Minibinder for the phage head-tail joining protein from Paracoccaceae

The target is a phage head-tail joining protein from Paracoccaceae.

Target sequence: MGLREIATRLIGTHGRAVTVQREPPGTPDGYGGVNPGTWTDYPATAATTLFDEELAAIAGGLMEAGDLRLCVAAEGLAITPEVGDRVVAEGETYRVIRVTTHGTDGSAAYYELQVRRDPVA

Starting design, 71 residues: SLEERESFIVPYRTKEGEEFLFALTVIRRDGKTRFILTDPDGNEFPLESFKALRAKYDEFKEKLDEIVRNR

The predicted pose of the binder on its target:
Amino acid sequence: MGLREIATRLIGTHGRAVTVQREPPGTPDGYGGVNPGTWTDYPATAATTLFDEELAAIAGGLMEAGDLRLCVAAEGLAITPEVGDRVVAEGETYRVIRVTTHGTDGSAAYYELQVRRDPVA
Amino acid sequence: SLEERESFIVPYRTKEGEEFLFALTVIRRDGKTRFILTDPDGNEFPLESFKALRAKYDEFKEKLDEIVRNR
């Protein structure tokens, strides 16, 4: 079973539905301003990621220190996440500040996102 | 009694550079915490208490490596 299949199954079983949002470029309004683009919603499945140094903190129930790391299944997601995208999870809006693509042979299996709670939202 | 569950994805990379994903489920009930490790194939392995997991982290990683080698 390849990494993409493993990621699809484990993130699907242990994660939750989230929304990745992307703001398209604004368009000129003809008056020197810009019509803002509408944020586009892309459904996705994501789970919190636990790395070596975070194991004890996560096991202790700590979830809310500034940044979170998420694994987002590549299967079923229509875009590749980018810095500046947003993630809406469990009623909270986060801003994507780093993206690492994980996969084999040029194929994405999942995206590792570092996200930060958006203080304006 | 009320049971709380929280799951995390645990990436693991072998010395040869091959990547796998595990899941760790933390279950809290009646003031006690249990851990369940799920391997890349979906097999579940109960782990000891939180204190044992933290104190034996190198053994935890060795367990992940053993599971991957025996697939």
């Amino acid at each position: 079973m390849g990494l993409r299949e493993i990621a699809t199954r484990l993130i699907g079983t242990h994660g939750r539905a989230v929304t990745v949002q992307r703001e398209p470029p604004g368009t000129p309004d003809g008056y020197g301003g810009v019509n803002p683009g509408t944020w586009t919603d892309y459904p996705a499945t994501a789970a919190t990621t636990l790395f070596d140094e975070e194991l004890a903190a996560i096991a202790g129930g700590l979830m809310e220190a500034g940044d979170l790391r998420l694994c987002v299944a590549a299967e079923g997601l229509a875009i590749t996440p980018e810095v500046g995208d947003r993630v809406v999870a469990e009623g909270e809006t986060y801003r994507v500040i780093r993206v690492t693509t994980h996969g084999t042979d040029g194929s994405a299996a999942y995206y590792e996102l570092q996200v930060r709670r958006d203080p304006v939202a | 009694s009320l049971e709380e569950r929280e799951s995390f994805i645990v990436p693991y990379r072998t010395k040869e550079g091959e990547e796998f994903l595990f899941a760790l489920t933390v279950i809290r009930r009646d003031g006690k915490t249990r851990f369940i490790l799920t391997d890349p194939d979906g097999n579940e392995f109960p782990l000891e208490s939180f204190k044992a997991l933290r104190a034996k982290y190198d053994e935890f990683k060795e367990k992940l490596d053993e599971i991957v080698r025996n697939r």

Nobody measured binding here; both the structures and the effects described below were computed by a structure prediction model.

1. The first mutant combined L21F and D39L. Against the target, this form was predicted to perform far worse than the starting design, so the starting design remained the working design. Leu21, on the binder's second strand, had packed against the target's Ala7 and Tyr110. Phe21 kept Tyr110 and reached Leu10 but lost Ala7, perhaps because the larger ring fitted poorly there. Residue 39 had only a marginal contact with the target's Leu10, and Leu39 had none that lasted. Nearby, binder residues Glu19, Pro40 and Asp41 lost their contacts with the target's Leu3, Ile6 and Arg9. The two changes were not separated.

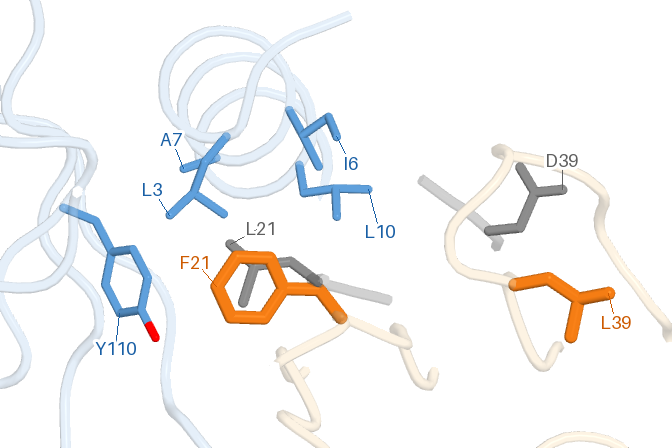
Close-up of L21F and D39L with the target's Leu3, Ile6, Ala7, Leu10 and Tyr110 (old side chain gray, new one orange, target residues blue). Each close-up shows one of several predicted models, with close polar atoms joined by dashes; a bond that most other predictions lack is treated as absent in the text.

2. F8V, made together with R71M, was worth a look because it was predicted to impair binding, and the working design stayed as it was. Phe8 sits on the binder's first strand, where it had packed against the target's Thr48, Leu50 and Ile58. Val8 still met Thr48 and Leu50 but no longer reached Ile58. The likely reason is size: Val is nonpolar like Phe, but much smaller. Arg71, at the binder's tail end, had only brushed the target's Met1 and Ile6, and Met71 held no steady contact, so it probably mattered less.

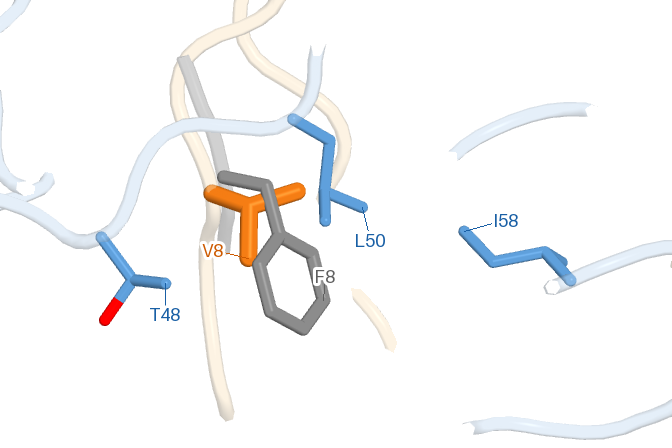
Close-up of F8V with the target's Thr48, Leu50 and Ile58.

3. The next mutant carried I9Y and L21Y. With both applied to the binder, binding was predicted to go down by a large margin, and neither was kept. Ile9, in the middle of the first strand, had packed against the target's Leu10, Ile11, Ala47 and Cys71, while its backbone hydrogen-bonded to Thr48 and Leu50. Leu21 had covered Ala7 and Tyr110. The model could not place this mutant reliably, so there were no new contacts to read. Tyr is bulkier than either original and brings a polar hydroxyl, which may suit these nonpolar surroundings badly.

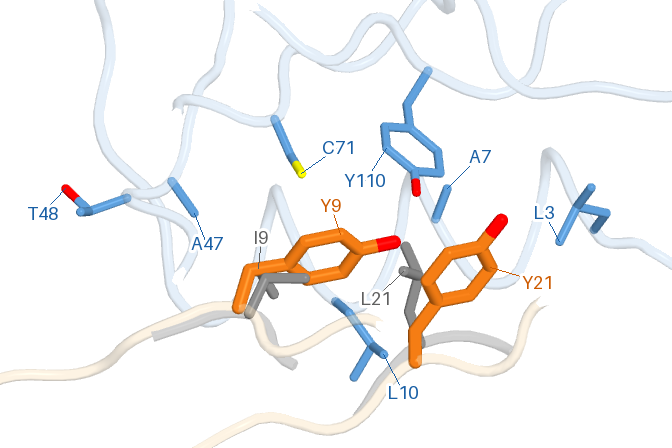
Close-up of I9Y and L21Y with the target's Leu3, Ala7, Leu10, Ala47, Thr48, Cys71 and Tyr110.

4. E19Q and P40K were tried together. Against the target, the double mutant was predicted to perform worse than the working design, which was left unchanged. Glu19, on the second strand, had hydrogen-bonded to the target's His102 and Tyr110 and packed against both, as well as against Leu3. Gln19 kept only Leu3 and made a side-chain hydrogen bond to the backbone of Gly103 instead. Gln is close to Glu in size but has no negative charge, which may be why the old bonds were lost. Lys40 still packed against the target's Ile6, and its backbone took over the hydrogen bond to Arg9 that Asp41 had made.

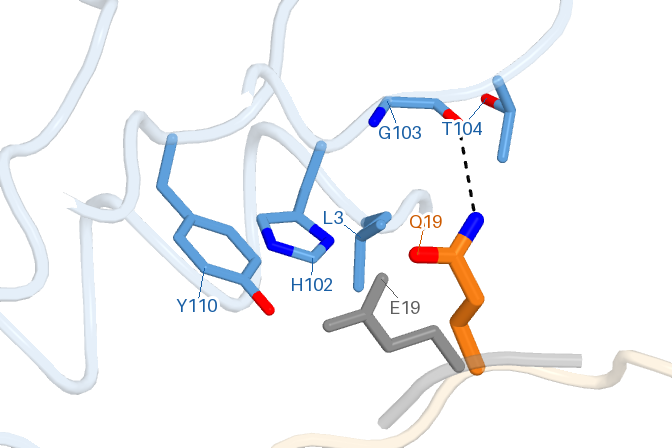
Close-up of E19Q with the target's Leu3, His102, Gly103, Thr104 and Tyr110.

5. I9Y came up again, this time with R71D. The pair was worth a look because it was predicted to impair binding severely, and the working design did not change. Ile9 was still the residue packed among the target's Leu10, Ile11, Ala47 and Cys71, whereas Arg71 had only a marginal contact with Met1 and Ile6. Once more the model gave no dependable placement. Since residue 71 touched so little, the larger, more polar side chain at position 9 is the likelier cause, though R71D also swapped a positive charge for a negative one.

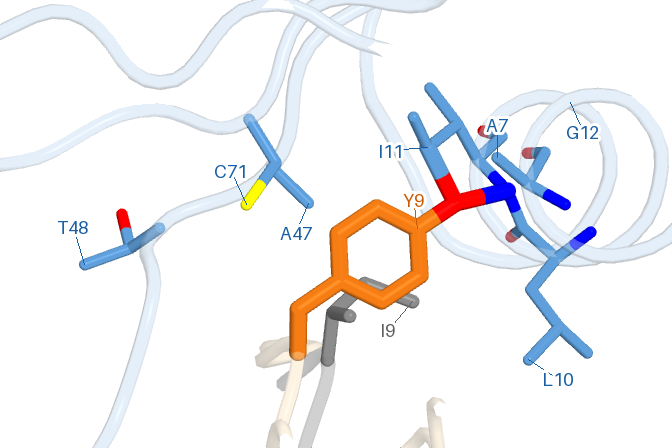
Close-up of I9Y with the target's Ala7, Leu10, Ile11, Gly12, Ala47, Thr48 and Cys71.

6. This mutant joined A23V to F50L. If both were applied to the binder, binding was predicted to go up, and both changes were carried into the working design. Ala23, on the second strand, had packed against the target's His14; Val23 touched Leu10 as well. Val keeps the position small and nonpolar, which plausibly suits Leu10. Phe50, at the helix, had only grazed Ala59, and Leu50 showed no steady contact. Leu21 gained Leu3 and Leu10, while Pro40 lost Ile6 and the Asp41 backbone lost its hydrogen bond to Arg9. The gain belongs to the pair.

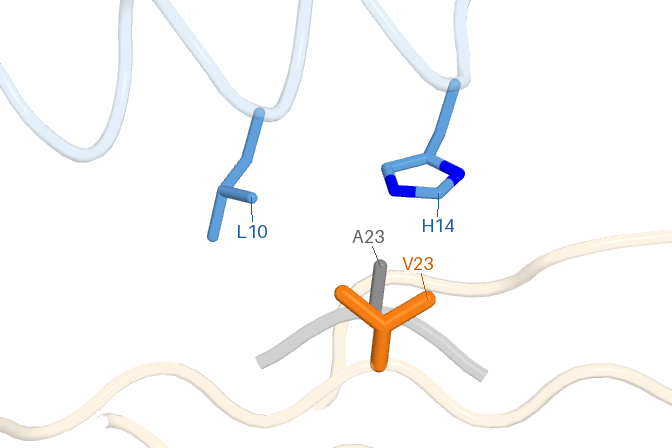
Close-up of A23V with the target's Leu10 and His14.

7. Four changes were combined: I9A, E19Y, V23Q and L24N. Against the target, this form was predicted to perform far worse than the working design, and all four were dropped. They removed the nonpolar side chain of Ile9, the charged one of Glu19 that bonded to the target's His102 and Tyr110, and the nonpolar one of Val23 beside Leu10 and His14. Leu24 had made only slight contact with Leu50. No trustworthy placement resulted. Ala9 is nonpolar but probably too small to fill the space Ile9 had filled; how much each change cost cannot be told.

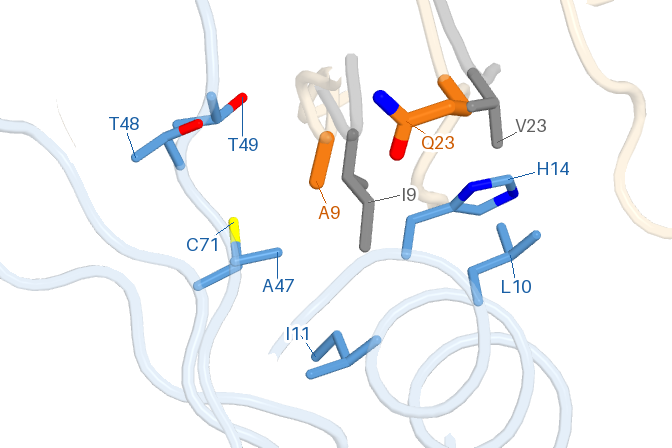
Close-up of I9A and V23Q with the target's Leu10, Ile11, His14, Ala47, Thr48, Thr49 and Cys71.

8. F8M, L21V, R54V and K61H were made together. The mutant was worth a look because it was predicted to impair binding by a wide margin, so the working design was retained. Before the changes, Phe8 lay against the target's Thr48 and Leu50, and Leu21 against Leu3, Ala7, Leu10 and Tyr110. On the binder's helix, Arg54 and Lys61 both formed salt bridges with the target's Asp52. Val54 cannot carry a charge, and His61 is at best weakly positive, so the loss of charge opposite Asp52 may have contributed. The model found no reliable placement to show more.

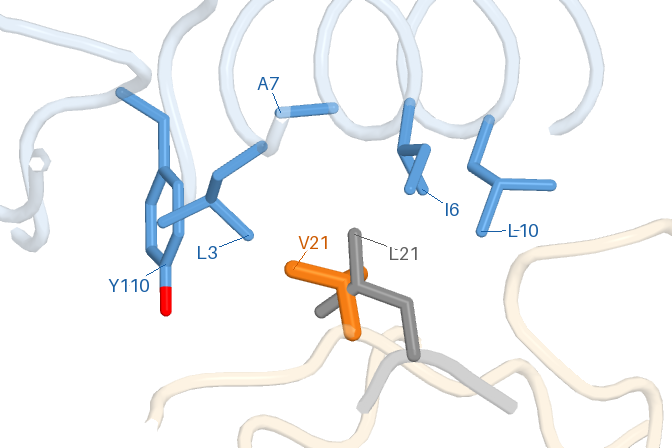
Close-up of L21V with the target's Leu3, Ile6, Ala7, Leu10 and Tyr110.

9. The next set was I9F, L21K, R54Q and K61A. With these applied to the binder, binding was predicted to go down heavily, and none was kept. Two nonpolar contacts were altered, Ile9 among the target's Leu10, Ile11, Ala47 and Cys71, and Leu21 among Leu3, Ala7, Leu10 and Tyr110. Both positive partners of Asp52 were also removed. Lys21 would put a charge among mostly nonpolar target residues, an unfavorable exchange in general. The placement was again unreliable, and the four effects cannot be pulled apart.

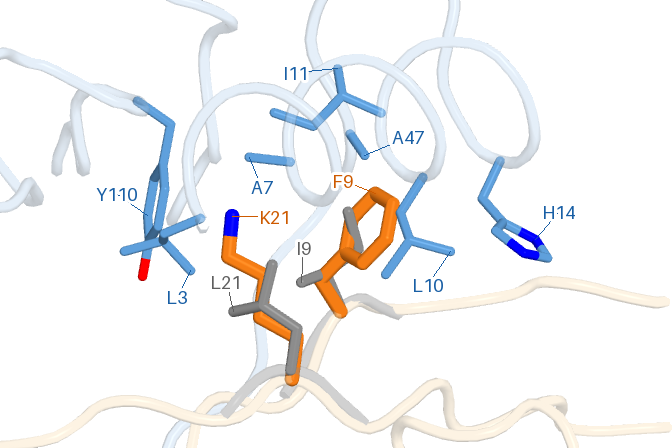
Close-up of I9F and L21K, the mutant laid onto the earlier design's pose, with the target's Leu3, Ala7, Leu10, Ile11, His14, Ala47 and Tyr110.

10. I9Y returned with E19D. Against the target, the double mutant was predicted to perform much worse than the working design, which stood. Ile9 had its usual nonpolar neighbors and backbone hydrogen bonds to the target's Thr48 and Leu50; Glu19 bonded to His102 and Tyr110. Asp keeps the negative charge of Glu but is shorter, so it may not reach as well. With no dependable placement, that remains a guess, and I9Y had also accompanied large predicted losses in other combinations.

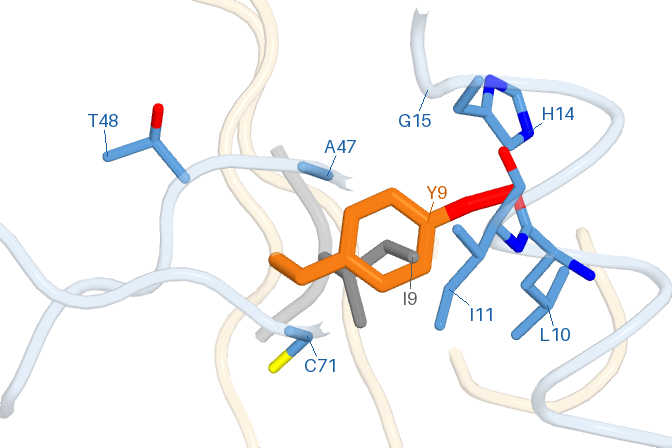
Close-up of I9Y with the target's Leu10, Ile11, His14, Gly15, Ala47, Thr48 and Cys71.

11. P11F and L21M were paired. The mutant was worth a look because it was predicted to impair binding strongly, and the working design kept Pro11 and Leu21. Pro11, toward the end of the first strand, had packed against the target's Phe51. Leu21 had covered Leu3, Ala7, Leu10 and Tyr110. Met is nonpolar like Leu but longer and more flexible, and Phe is much bulkier than Pro, so shape rather than polarity may be the issue. The model settled on no clear placement, and which change did more is unknown.

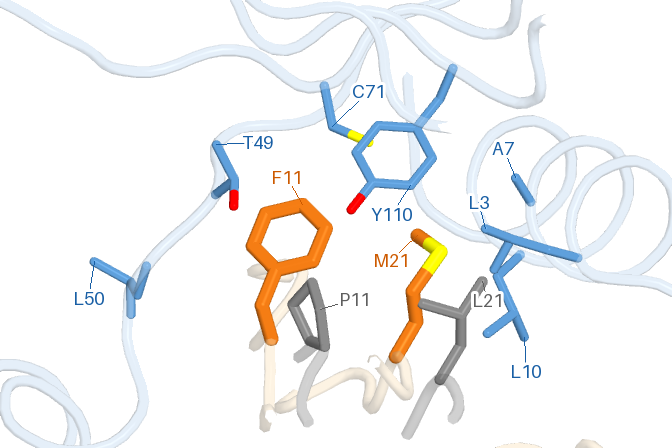
Close-up of L21M and P11F with the target's Leu3, Ala7, Leu10, Thr49, Leu50, Cys71 and Tyr110.

12. F8Q was combined with Y57W. If the two were applied to the binder, binding was predicted to go down, and they were not adopted. Gln8 still lay against the target's Thr48 and Leu50, but it is polar where Phe8 was aromatic and nonpolar, a poorer match for Leu50. On the helix, Tyr57 had packed against Asp52; Trp57 hydrogen-bonded to Asp52 and packed against Leu55. Pro40 regained Ile6, while Ser7 lost His14 and Leu21 lost Leu10. The new contacts of Trp57 did not rescue the pair.

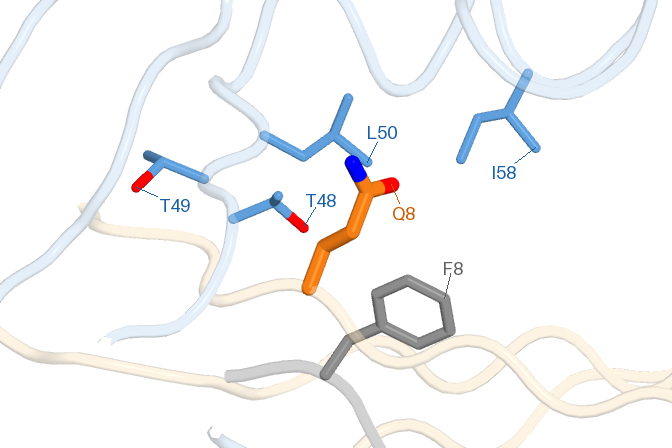
Close-up of F8Q with the target's Thr48, Thr49, Leu50 and Ile58.

13. This mutant held S7H, F8Y, V10I and T25V. Against the target, it was predicted to perform better than the working design, and all four changes were carried forward. Ser7, at the start of the first strand, had packed against the target's His14; His7 did so too and added a hydrogen bond to it. Tyr8 kept Thr48 and Leu50, Ile10 kept Leu50, and residue 25 had no steady contact before or after. Phe35 gained Ile58. The larger, polar ring of His7 may have helped, but the four were never tested apart.

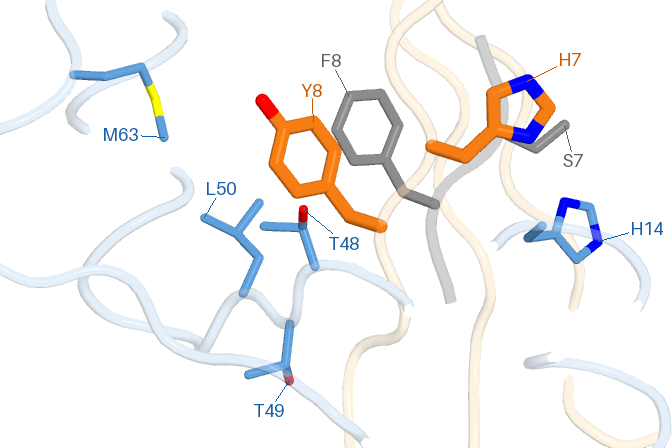
Close-up of F8Y and S7H with the target's His14, Thr48, Thr49, Leu50 and Met63.

14. Y8F and L50F put Phe back at two positions. The mutant was worth a look because it was predicted not to move binding, and the working design kept Tyr8 and Leu50. Phe8 held the target's Thr48 and Leu50 and added Ile58. Phe50 went from Ala59 alone to Leu55, Ala56 and Ala59, while Phe35 lost Ile58. Phe and Tyr share an aromatic ring, so the hydroxyl of Tyr8 seems to count for little here. Why the extra contacts brought no predicted gain is not clear.

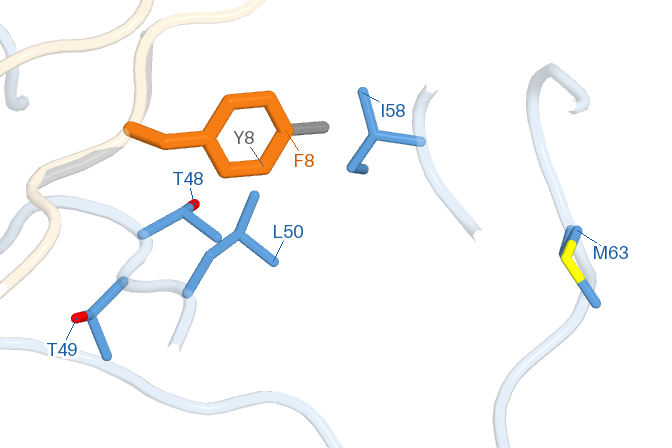
Close-up of Y8F with the target's Thr48, Thr49, Leu50, Ile58 and Met63.

15. R13I, F35R, L50E and Y57F were made at once. With all four applied to the binder, binding was predicted to stay flat, and none was adopted. Residue 13 only skimmed the target's His102 either way. Phe35, on the third strand, had packed against Ile58; Arg35 packed against Ala59 and made a side-chain hydrogen bond to its backbone, which may have made up for the lost ring. Glu50 shifted from Ala59 to Ala56 and Gly60, and Phe57 kept Leu55 but lost Asp52. Gains and losses could be hiding one another.

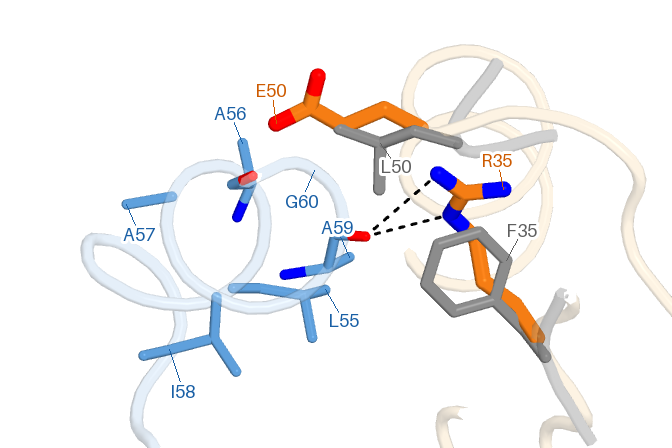
Close-up of L50E and F35R with the target's Leu55, Ala56, Ala57, Ile58, Ala59 and Gly60.

16. V23A was joined to Y57L. Against the target, the pair was predicted to perform better than the working design, and both changes were carried forward. Ala23 kept the contacts of Val23 with the target's Leu10 and His14, so either small nonpolar side chain seems to serve. Leu57 gave up Asp52 and only lightly met Leu55. Elsewhere, Tyr8 gained Ile58, Pro11 gained Thr49, and the Arg28 side chain hydrogen-bonded to the backbone of Ala59. Against that, Ile9 lost its backbone bond to Thr49, Leu21 lost Leu10 and Phe35 lost Ile58. This mixed exchange does not explain the gain.

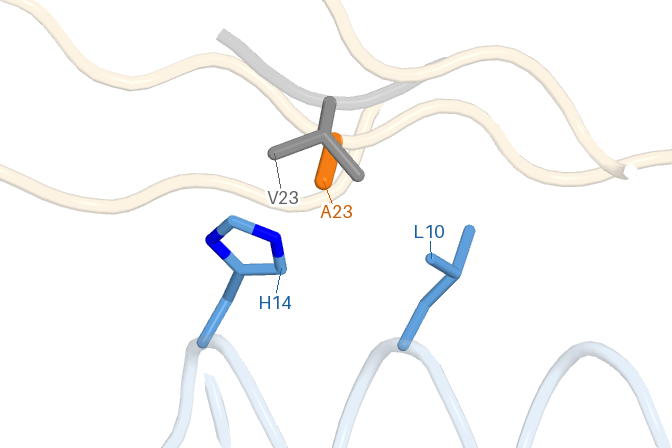
Close-up of V23A with the target's Leu10 and His14.

17. H7F, Y8F, L24A and K61N were combined. The mutant was worth a look because it was predicted to impair binding greatly, and the working design was left alone. His7 had hydrogen-bonded to the target's His14, and Lys61 had formed a salt bridge with Asp52. Phe7 cannot make such a side-chain bond, and Asn61 is neutral, so lost polar and charged contacts are a plausible cause. Leu24 had made only light contact with Leu50 and Leu55. The placement was unreliable, and the share of each change is unknown.

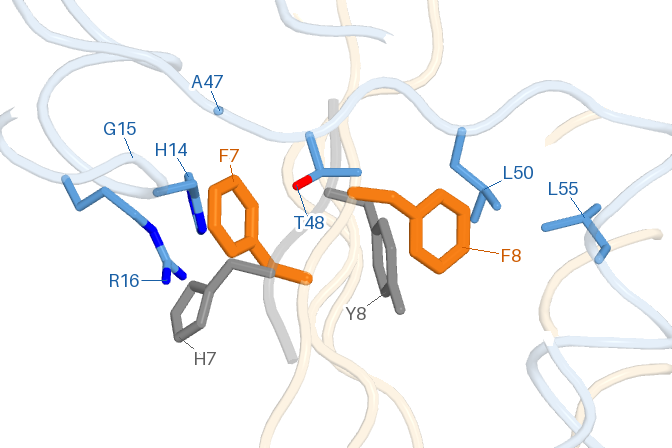
Close-up of H7F and Y8F, the mutant laid onto the earlier design's pose, with the target's His14, Gly15, Arg16, Ala47, Thr48, Leu50 and Leu55.

18. R29K, S49T, D58N and I67E were applied together. With them in the binder, binding was predicted to stay flat, and the working design was not altered. None of the four residues had a steady contact with the target before or after, which probably explains the small effect. Even so, Glu19 lost its hydrogen bond to and packing against the target's Tyr110, and Leu21 lost Leu3. The contacts do not show why these losses left the prediction unmoved.

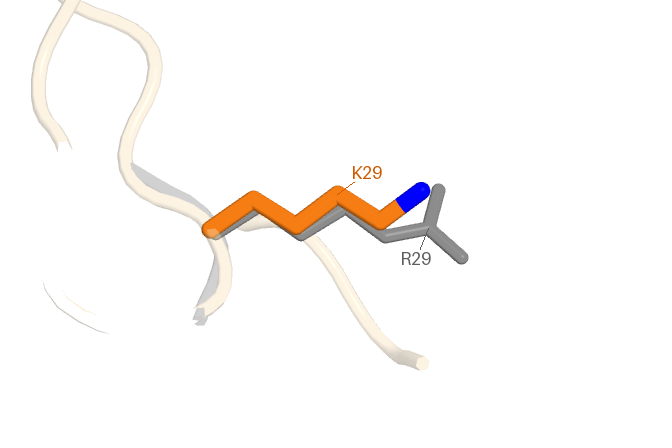
Close-up of R29K, with no target residue close enough to be drawn.

The best design overall was therefore the sixteenth mutant, predicted to bind far better than the start. It differs from the start by S7H, F8Y, V10I, T25V, F50L and Y57L; position 23 is Ala again.

Final design: SLEEREHYIIPYRTKEGEEFLFALVVIRRDGKTRFILTDPDGNEFPLESLKALRAKLDEFKEKLDEIVRNR

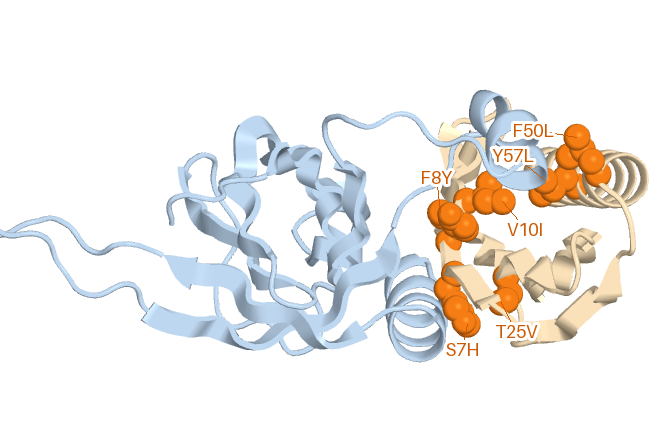
The whole final complex, target pale blue and binder pale orange, with the side chains that differ from the start as orange spheres.

The predictions favor a binder whose first two strands carry the interface. Position 9 should stay Ile, between the target's Leu10, Ile11, Ala47 and Cys71: Ala, Phe and Tyr there all came with large predicted losses, though always beside other changes. The same holds for Leu21 near Leu3, Ala7 and Tyr110, where Phe, Tyr, Val, Lys and Met all did badly in company. Position 8 favors an aromatic ring against Thr48, Leu50 and Ile58; Phe and Tyr looked interchangeable, while mutants with Val, Gln or Met fell behind. Position 23 favors a small nonpolar side chain, Ala or Val, beside Leu10 and His14.

Polar contacts belong at the edges. Glu19 is best kept for His102 and Tyr110, His7 looks useful opposite His14, and a positive charge at position 61 suits Asp52, although no change at these positions was tested alone. Positions 35 and 50 tolerated quite different side chains, and position 57 did not need its aromatic ring. What to avoid, on these predictions, is resizing Ile9 or Leu21, placing polar or charged groups among the nonpolar contacts, and removing the charges that face His102, Tyr110 and Asp52.